The target is Replication factor A protein 3 from Cafeteria roenbergensis.

Target sequence: MAASGASSGDAAMPAVPRVNGAMLAGHQGKLVTLVGKITSVSGSTLTLEASDSESVTVHLLSDSALASGERPTDFVEIIGMVAEDGSVREQLAAFLPTGGTPFDLATYNEVVCLAADKFAPLFRD

Starting nanobody, numbered sequentially: EVQLVESGGGLVQTGDSLRLSCAASGSFSRYYVAAWFRQAPGKQRELVARVRLDTTKYYADFAKVRFTISRDTAKQTVYLQMSSLRPEDTAVYYCAVQTLTQLYWGQGTQVTVSS

All structures and binding outcomes here were computed, not measured.

## Candidate 1

With R50Y/L100Y in place, the binder was predicted to fall far short of its parent, the starting design. Arg50 in CDR2 had rested against target Leu61, and Leu100 in CDR3 against target Glu70, Pro72 and Phe95. The variant could not be placed reliably, and neither tyrosine could be blamed alone.

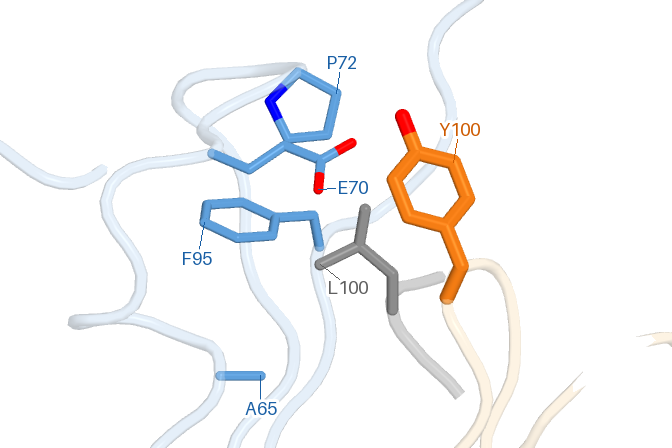
L100Y on the parent's pose near Ala65, Glu70, Pro72 and Phe95, with the old side chain gray, the new orange and target residues blue. Throughout, dashed lines are the polar contacts of just the one model drawn; a bond that most other predictions lack is treated as absent in the text.

## Candidate 2

According to the model, R50S/R52V likely weakened binding severely. These CDR2 arginines had lain against target Leu61 and Asp63, respectively, and no convincing complex emerged without them. Short, neutral side chains presumably lacked the reach and charge to suit that aspartate.

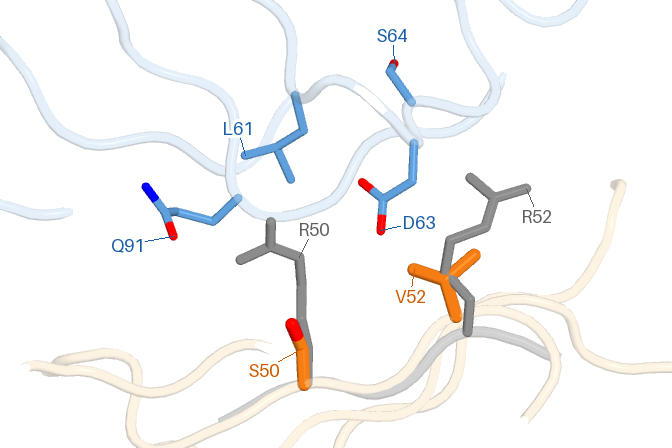
R50S/R52V on the parent's pose, with target Leu61, Asp63, Ser64 and Gln91.

## Candidate 3

When V33F/R52H was made, predicted binding dropped sharply. Val33 in CDR1 had touched target Leu92, and Arg52 target Asp63; the new pose was uncertain. Phenylalanine may have crowded the leucine, or the shorter, mostly neutral histidine may have served the aspartate poorly.

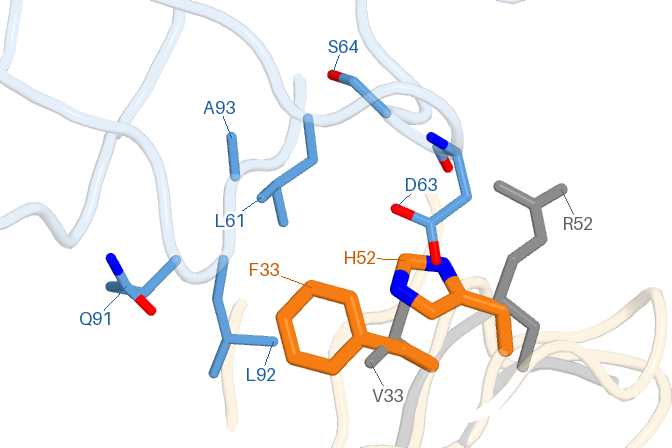
V33F/R52H on the parent's pose, with target Leu61, Asp63, Leu92 and Ala93.

## Candidate 4

Relative to the parent, Y32E/Y58L/L103I made a better predicted binder and was carried forward. Leu58 in CDR2 found target Leu61, a hydrophobic pairing the tyrosine had not held, while Glu32 in CDR1 gave up target Ala65. In CDR3, Ile103 kept target Ile79 and Leu92 through Ala94 but lost Glu77. The pose also shifted, bringing binder Phe37 and Arg50 to target Gln91, so no single edit could take the credit.

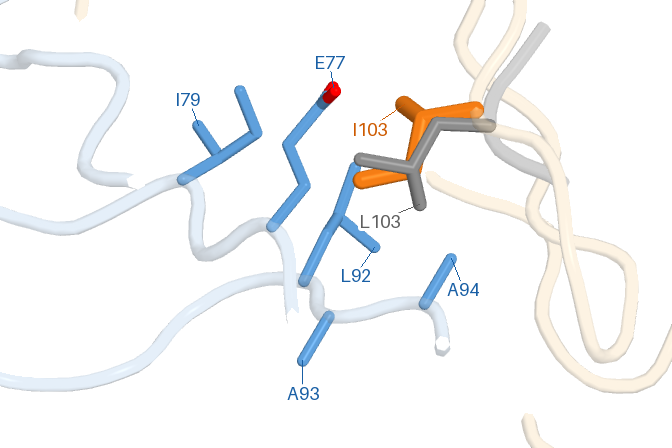
L103I among target Glu77, Ile79, Leu92, Ala93 and Ala94.

## Candidate 5

As for the CDR3 variant Q98V/T101V, it bound far worse in the prediction. Val98 traded glutamine's hydrogen bond to the target Ala93 backbone for nonpolar contact with Leu92 and Ala94. Position 101 stayed on target Pro97, but binder Leu100 came away from target Pro72 and Phe95, suggesting an unsettled loop.

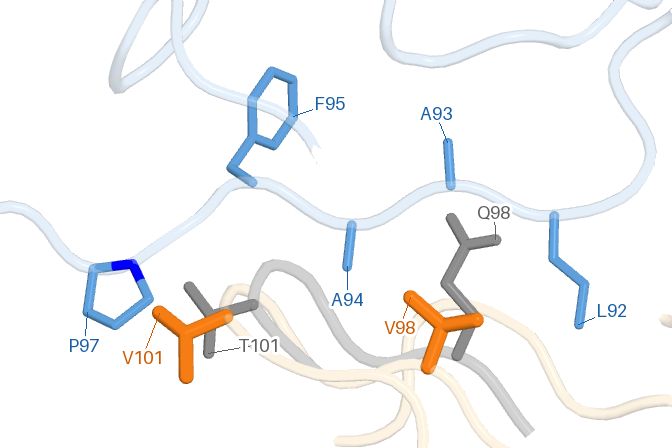
Q98V/T101V beside target Leu92 through Phe95 and Pro97.

## Candidate 6

The binder was modified by L100G/T101V, and its computed affinity fell steeply. Gly100 kept the backbone hydrogen bond to target Phe95 but had no side chain to cover Pro72 and Phe95. Val101 still met target Pro97. Its presence in both this candidate and the last cast suspicion on it, though its contacts offered no explanation.

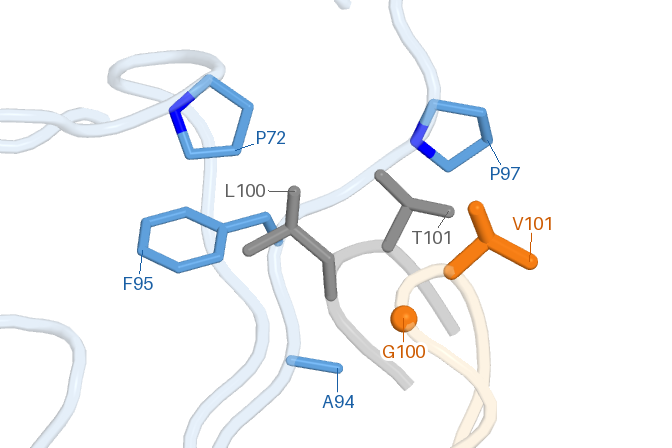
L100G/T101V near target Pro72, Ala94, Phe95 and Pro97.

## Candidate 7

Carrying Q98V/Q102G, the binder outperformed the parent in the model and replaced it. Val98 again gave up the hydrogen bond, now lying across target Leu92, Ala93 and Ala94, a nonpolar stretch suited to valine. Gly102, like the glutamine, only grazed the target. Binder Ile103 regained target Glu77, while Leu100 lost its hold on target Pro72 and Phe95. Glycine may have let CDR3 settle differently.

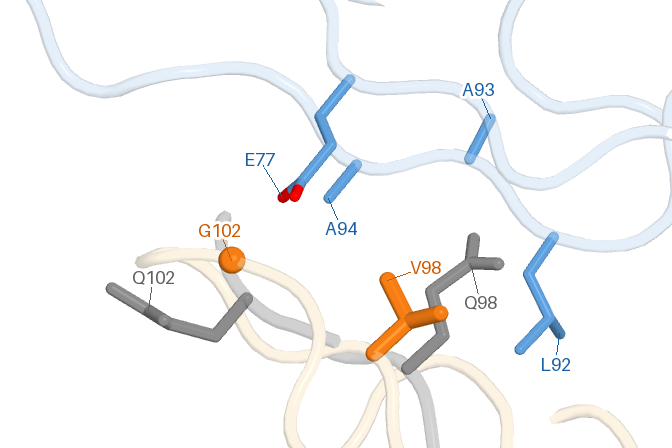
Q98V/Q102G with target Glu77, Leu92, Ala93 and Ala94.

## Candidate 8

The model suggested that R50L/R52Y/I103Y greatly diminished binding. Both arginines had by now formed salt bridges with target Asp63, which neither replacement could do. Tyrosine was also bulky for Ile103's place between target Glu77, Ile79 and Leu92 through Ala94. Either problem might explain why no dependable pose was found.

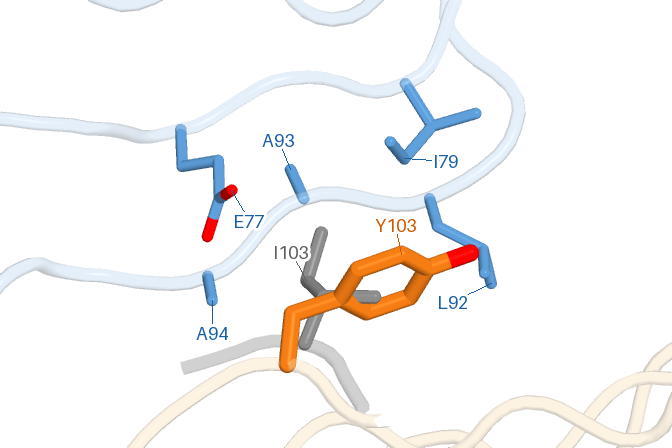
I103Y on the parent's pose, among target Glu77, Ile79 and Leu92 through Ala94.

## Candidate 9

On making R52K/L100G/T101Y, predicted binding went up, giving a new parent. Lys52 preserved arginine's salt bridge and hydrogen bond with target Asp63. Tyr101 settled against target Pro97, which threonine had come only to brush; aromatic rings often pair well with proline. Unlike in candidate 6, Leu100 was already nearly out of contact, so glycine probably cost little.

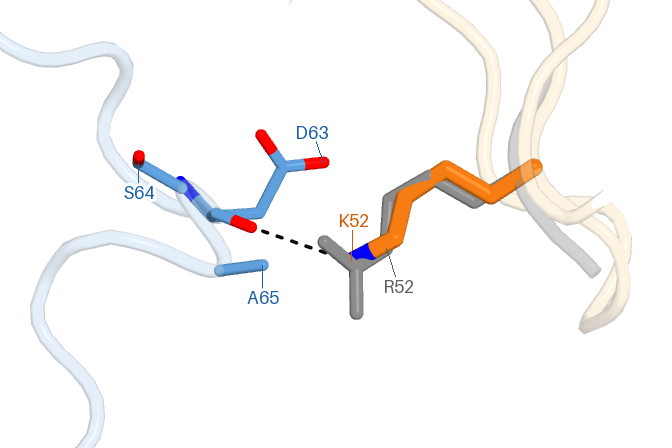
R52K beside target Asp63, Ser64 and Ala65.

## Candidate 10

Compared with the parent, V33A/A96M/Y101F made a much poorer predicted binder, with no trustworthy pose. Binder Val33 and Ala96 had both skimmed target Leu92, and Tyr101 had covered target Pro97. Phenylalanine retained the ring, so a likelier difficulty was fitting methionine at the base of CDR3.

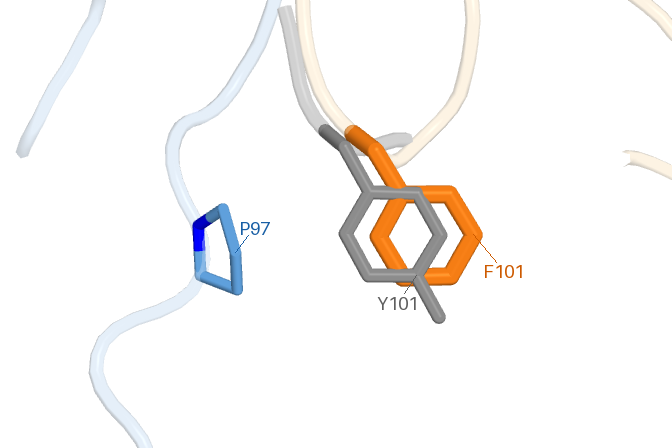
Y101F on the parent's pose, beside target Pro97.

## Candidate 11

The V33A/A34M variant was expected to bind better and became the parent. Neither new CDR1 residue held a lasting target contact, but framework Phe37 picked up target Ile79. The benefit was presumably indirect, and the contacts did not settle its cause. Ala33's acceptance here strengthened the case against Met96.

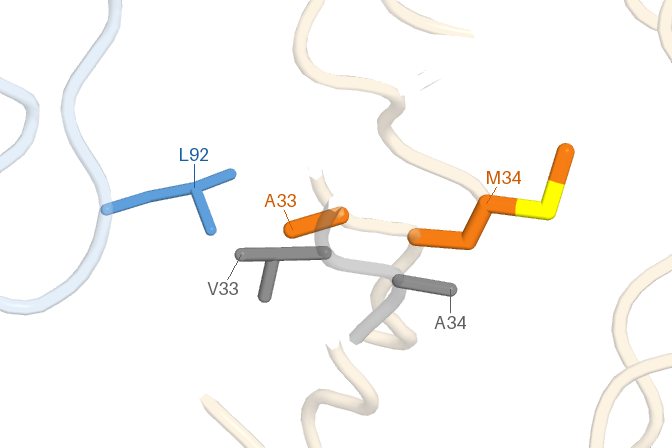
V33A/A34M near target Leu92.

## Candidate 12

With the change to R50Y/L58P/G102K, modelled affinity plunged and the pose became uncertain. Arg50 had bridged to target Asp63 and leaned on Leu92, Leu58 had met target Leu61, and Gly102 had skirted target Glu77 and Ala94 through Leu96. Lost charge, a proline in a strand or added bulk could each have contributed.

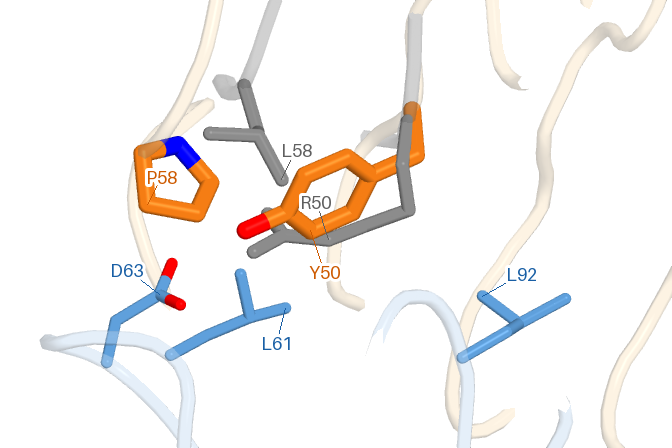
R50Y/L58P on the parent's pose, with target Leu61, Asp63 and Leu92.

## Candidate 13

With G100Q/Y101F in place, the binder roughly matched the parent in the prediction, and the parent was kept. Gln100 brushed target Phe95 through Pro97 as lightly as glycine had. Phe101 covered Pro97 like the tyrosine, suggesting that the hydroxyl was dispensable.

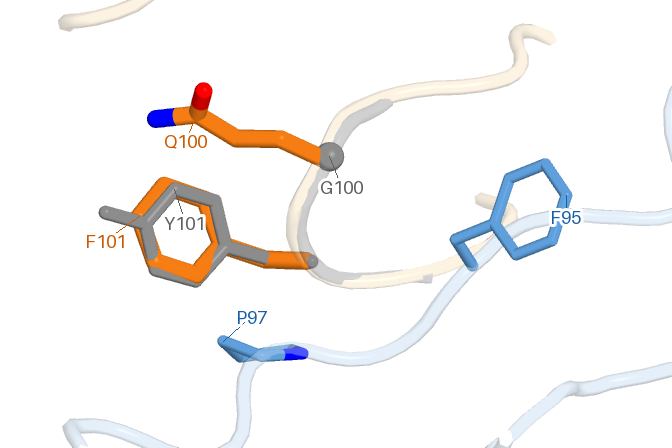
G100Q/Y101F beside target Phe95 and Pro97.

## Candidate 14

By the model's account, R50A/G100E/G102M likely reduced binding drastically, leaving no clear pose. Alanine could reproduce neither Arg50's salt bridge to target Asp63 nor its reach to Leu92. The other edits put long side chains where glycines had skimmed the target between Ala94 and Pro97, with Glu100 adding negative charge near an already acidic surface.

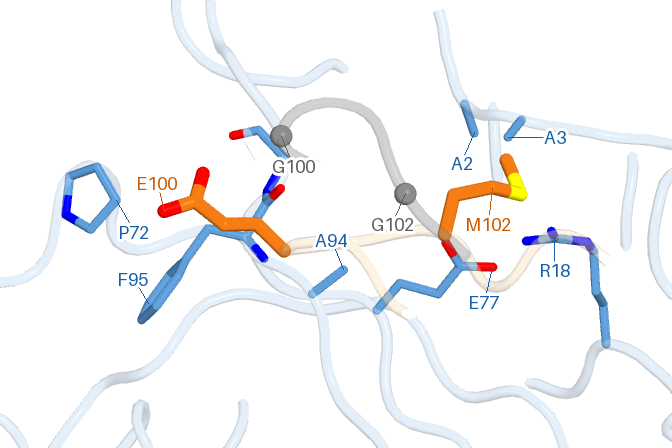
G100E/G102M on the parent's pose, near target Glu77, Ala94, Phe95 and Leu96.

## Candidate 15

When T56S/Y101F was introduced, predicted binding stayed about level, and the parent stood. Ser56 in CDR2 touched target Asp63 as faintly as threonine had, and Phe101 again lay on target Pro97. Both conservative swaps appeared to be tolerated.

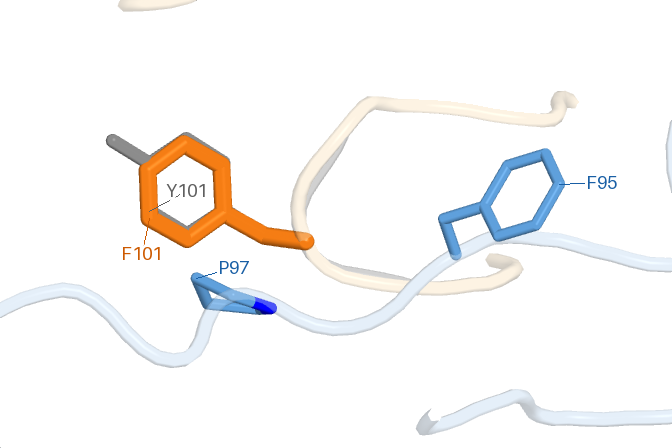
Y101F beside target Phe95 and Pro97.

## Candidate 16

Against the parent, K57P/G102A made a far weaker predicted binder. Neither residue at CDR2 position 57 engaged the target, though proline may have strained the backbone. Ala102 no longer brushed target Glu77 or Leu96, and neighboring Ile103 lost its backbone hydrogen bond to Glu77. That hinted that this loop conformation depended on glycine.

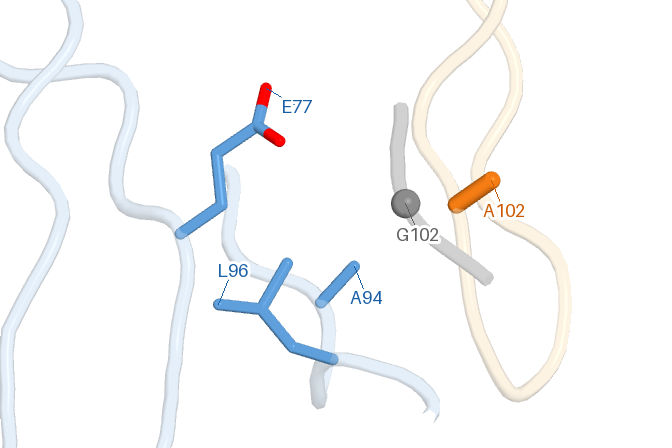
G102A near target Glu77, Ala94 and Leu96.

## What the target wants

Candidate 11 was the best design, with a confidently modelled interface and far stronger predicted binding than the start. It carried Y32E/V33A/A34M/R52K/Y58L/Q98V/L100G/T101Y/Q102G/L103I.

Final sequence: EVQLVESGGGLVQTGDSLRLSCAASGSFSRYEAMAWFRQAPGKQRELVARVKLDTTKLYADFAKVRFTISRDTAKQTVYLQMSSLRPEDTAVYYCAVVTGYGIYWGQGTQVTVSS

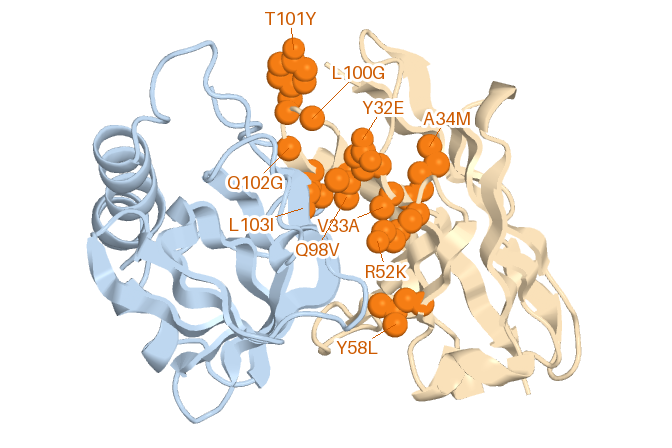
The final complex, with the target pale blue, the binder pale orange and side chains changed from the start as orange spheres.

The predictions favored nonpolar cover for the target's strands around Leu31, Ile79 and Leu92 through Ala94, supplied by binder Ala35, Phe37, Val98, Ile103 and Trp105, with framework Arg45 on target Val16 and Leu31. They also favored positive charge facing target Asp63, from Arg50 and a lysine or arginine at 52. Leucine at 58 suited target Leu61, an aromatic ring at 101 suited target Pro97, and glycine at 102 accompanied close contact with target Glu77.

The clearest thing to avoid was replacing Arg50, since every candidate that did so lost a reliable pose. Also disfavored were neutral residues at 52, valine at 101, extra bulk at 33, 96 or 103, replacing Gly102 once it was installed, and prolines at 57 or 58. All of these were tried alongside other edits, so their individual costs remained inferences.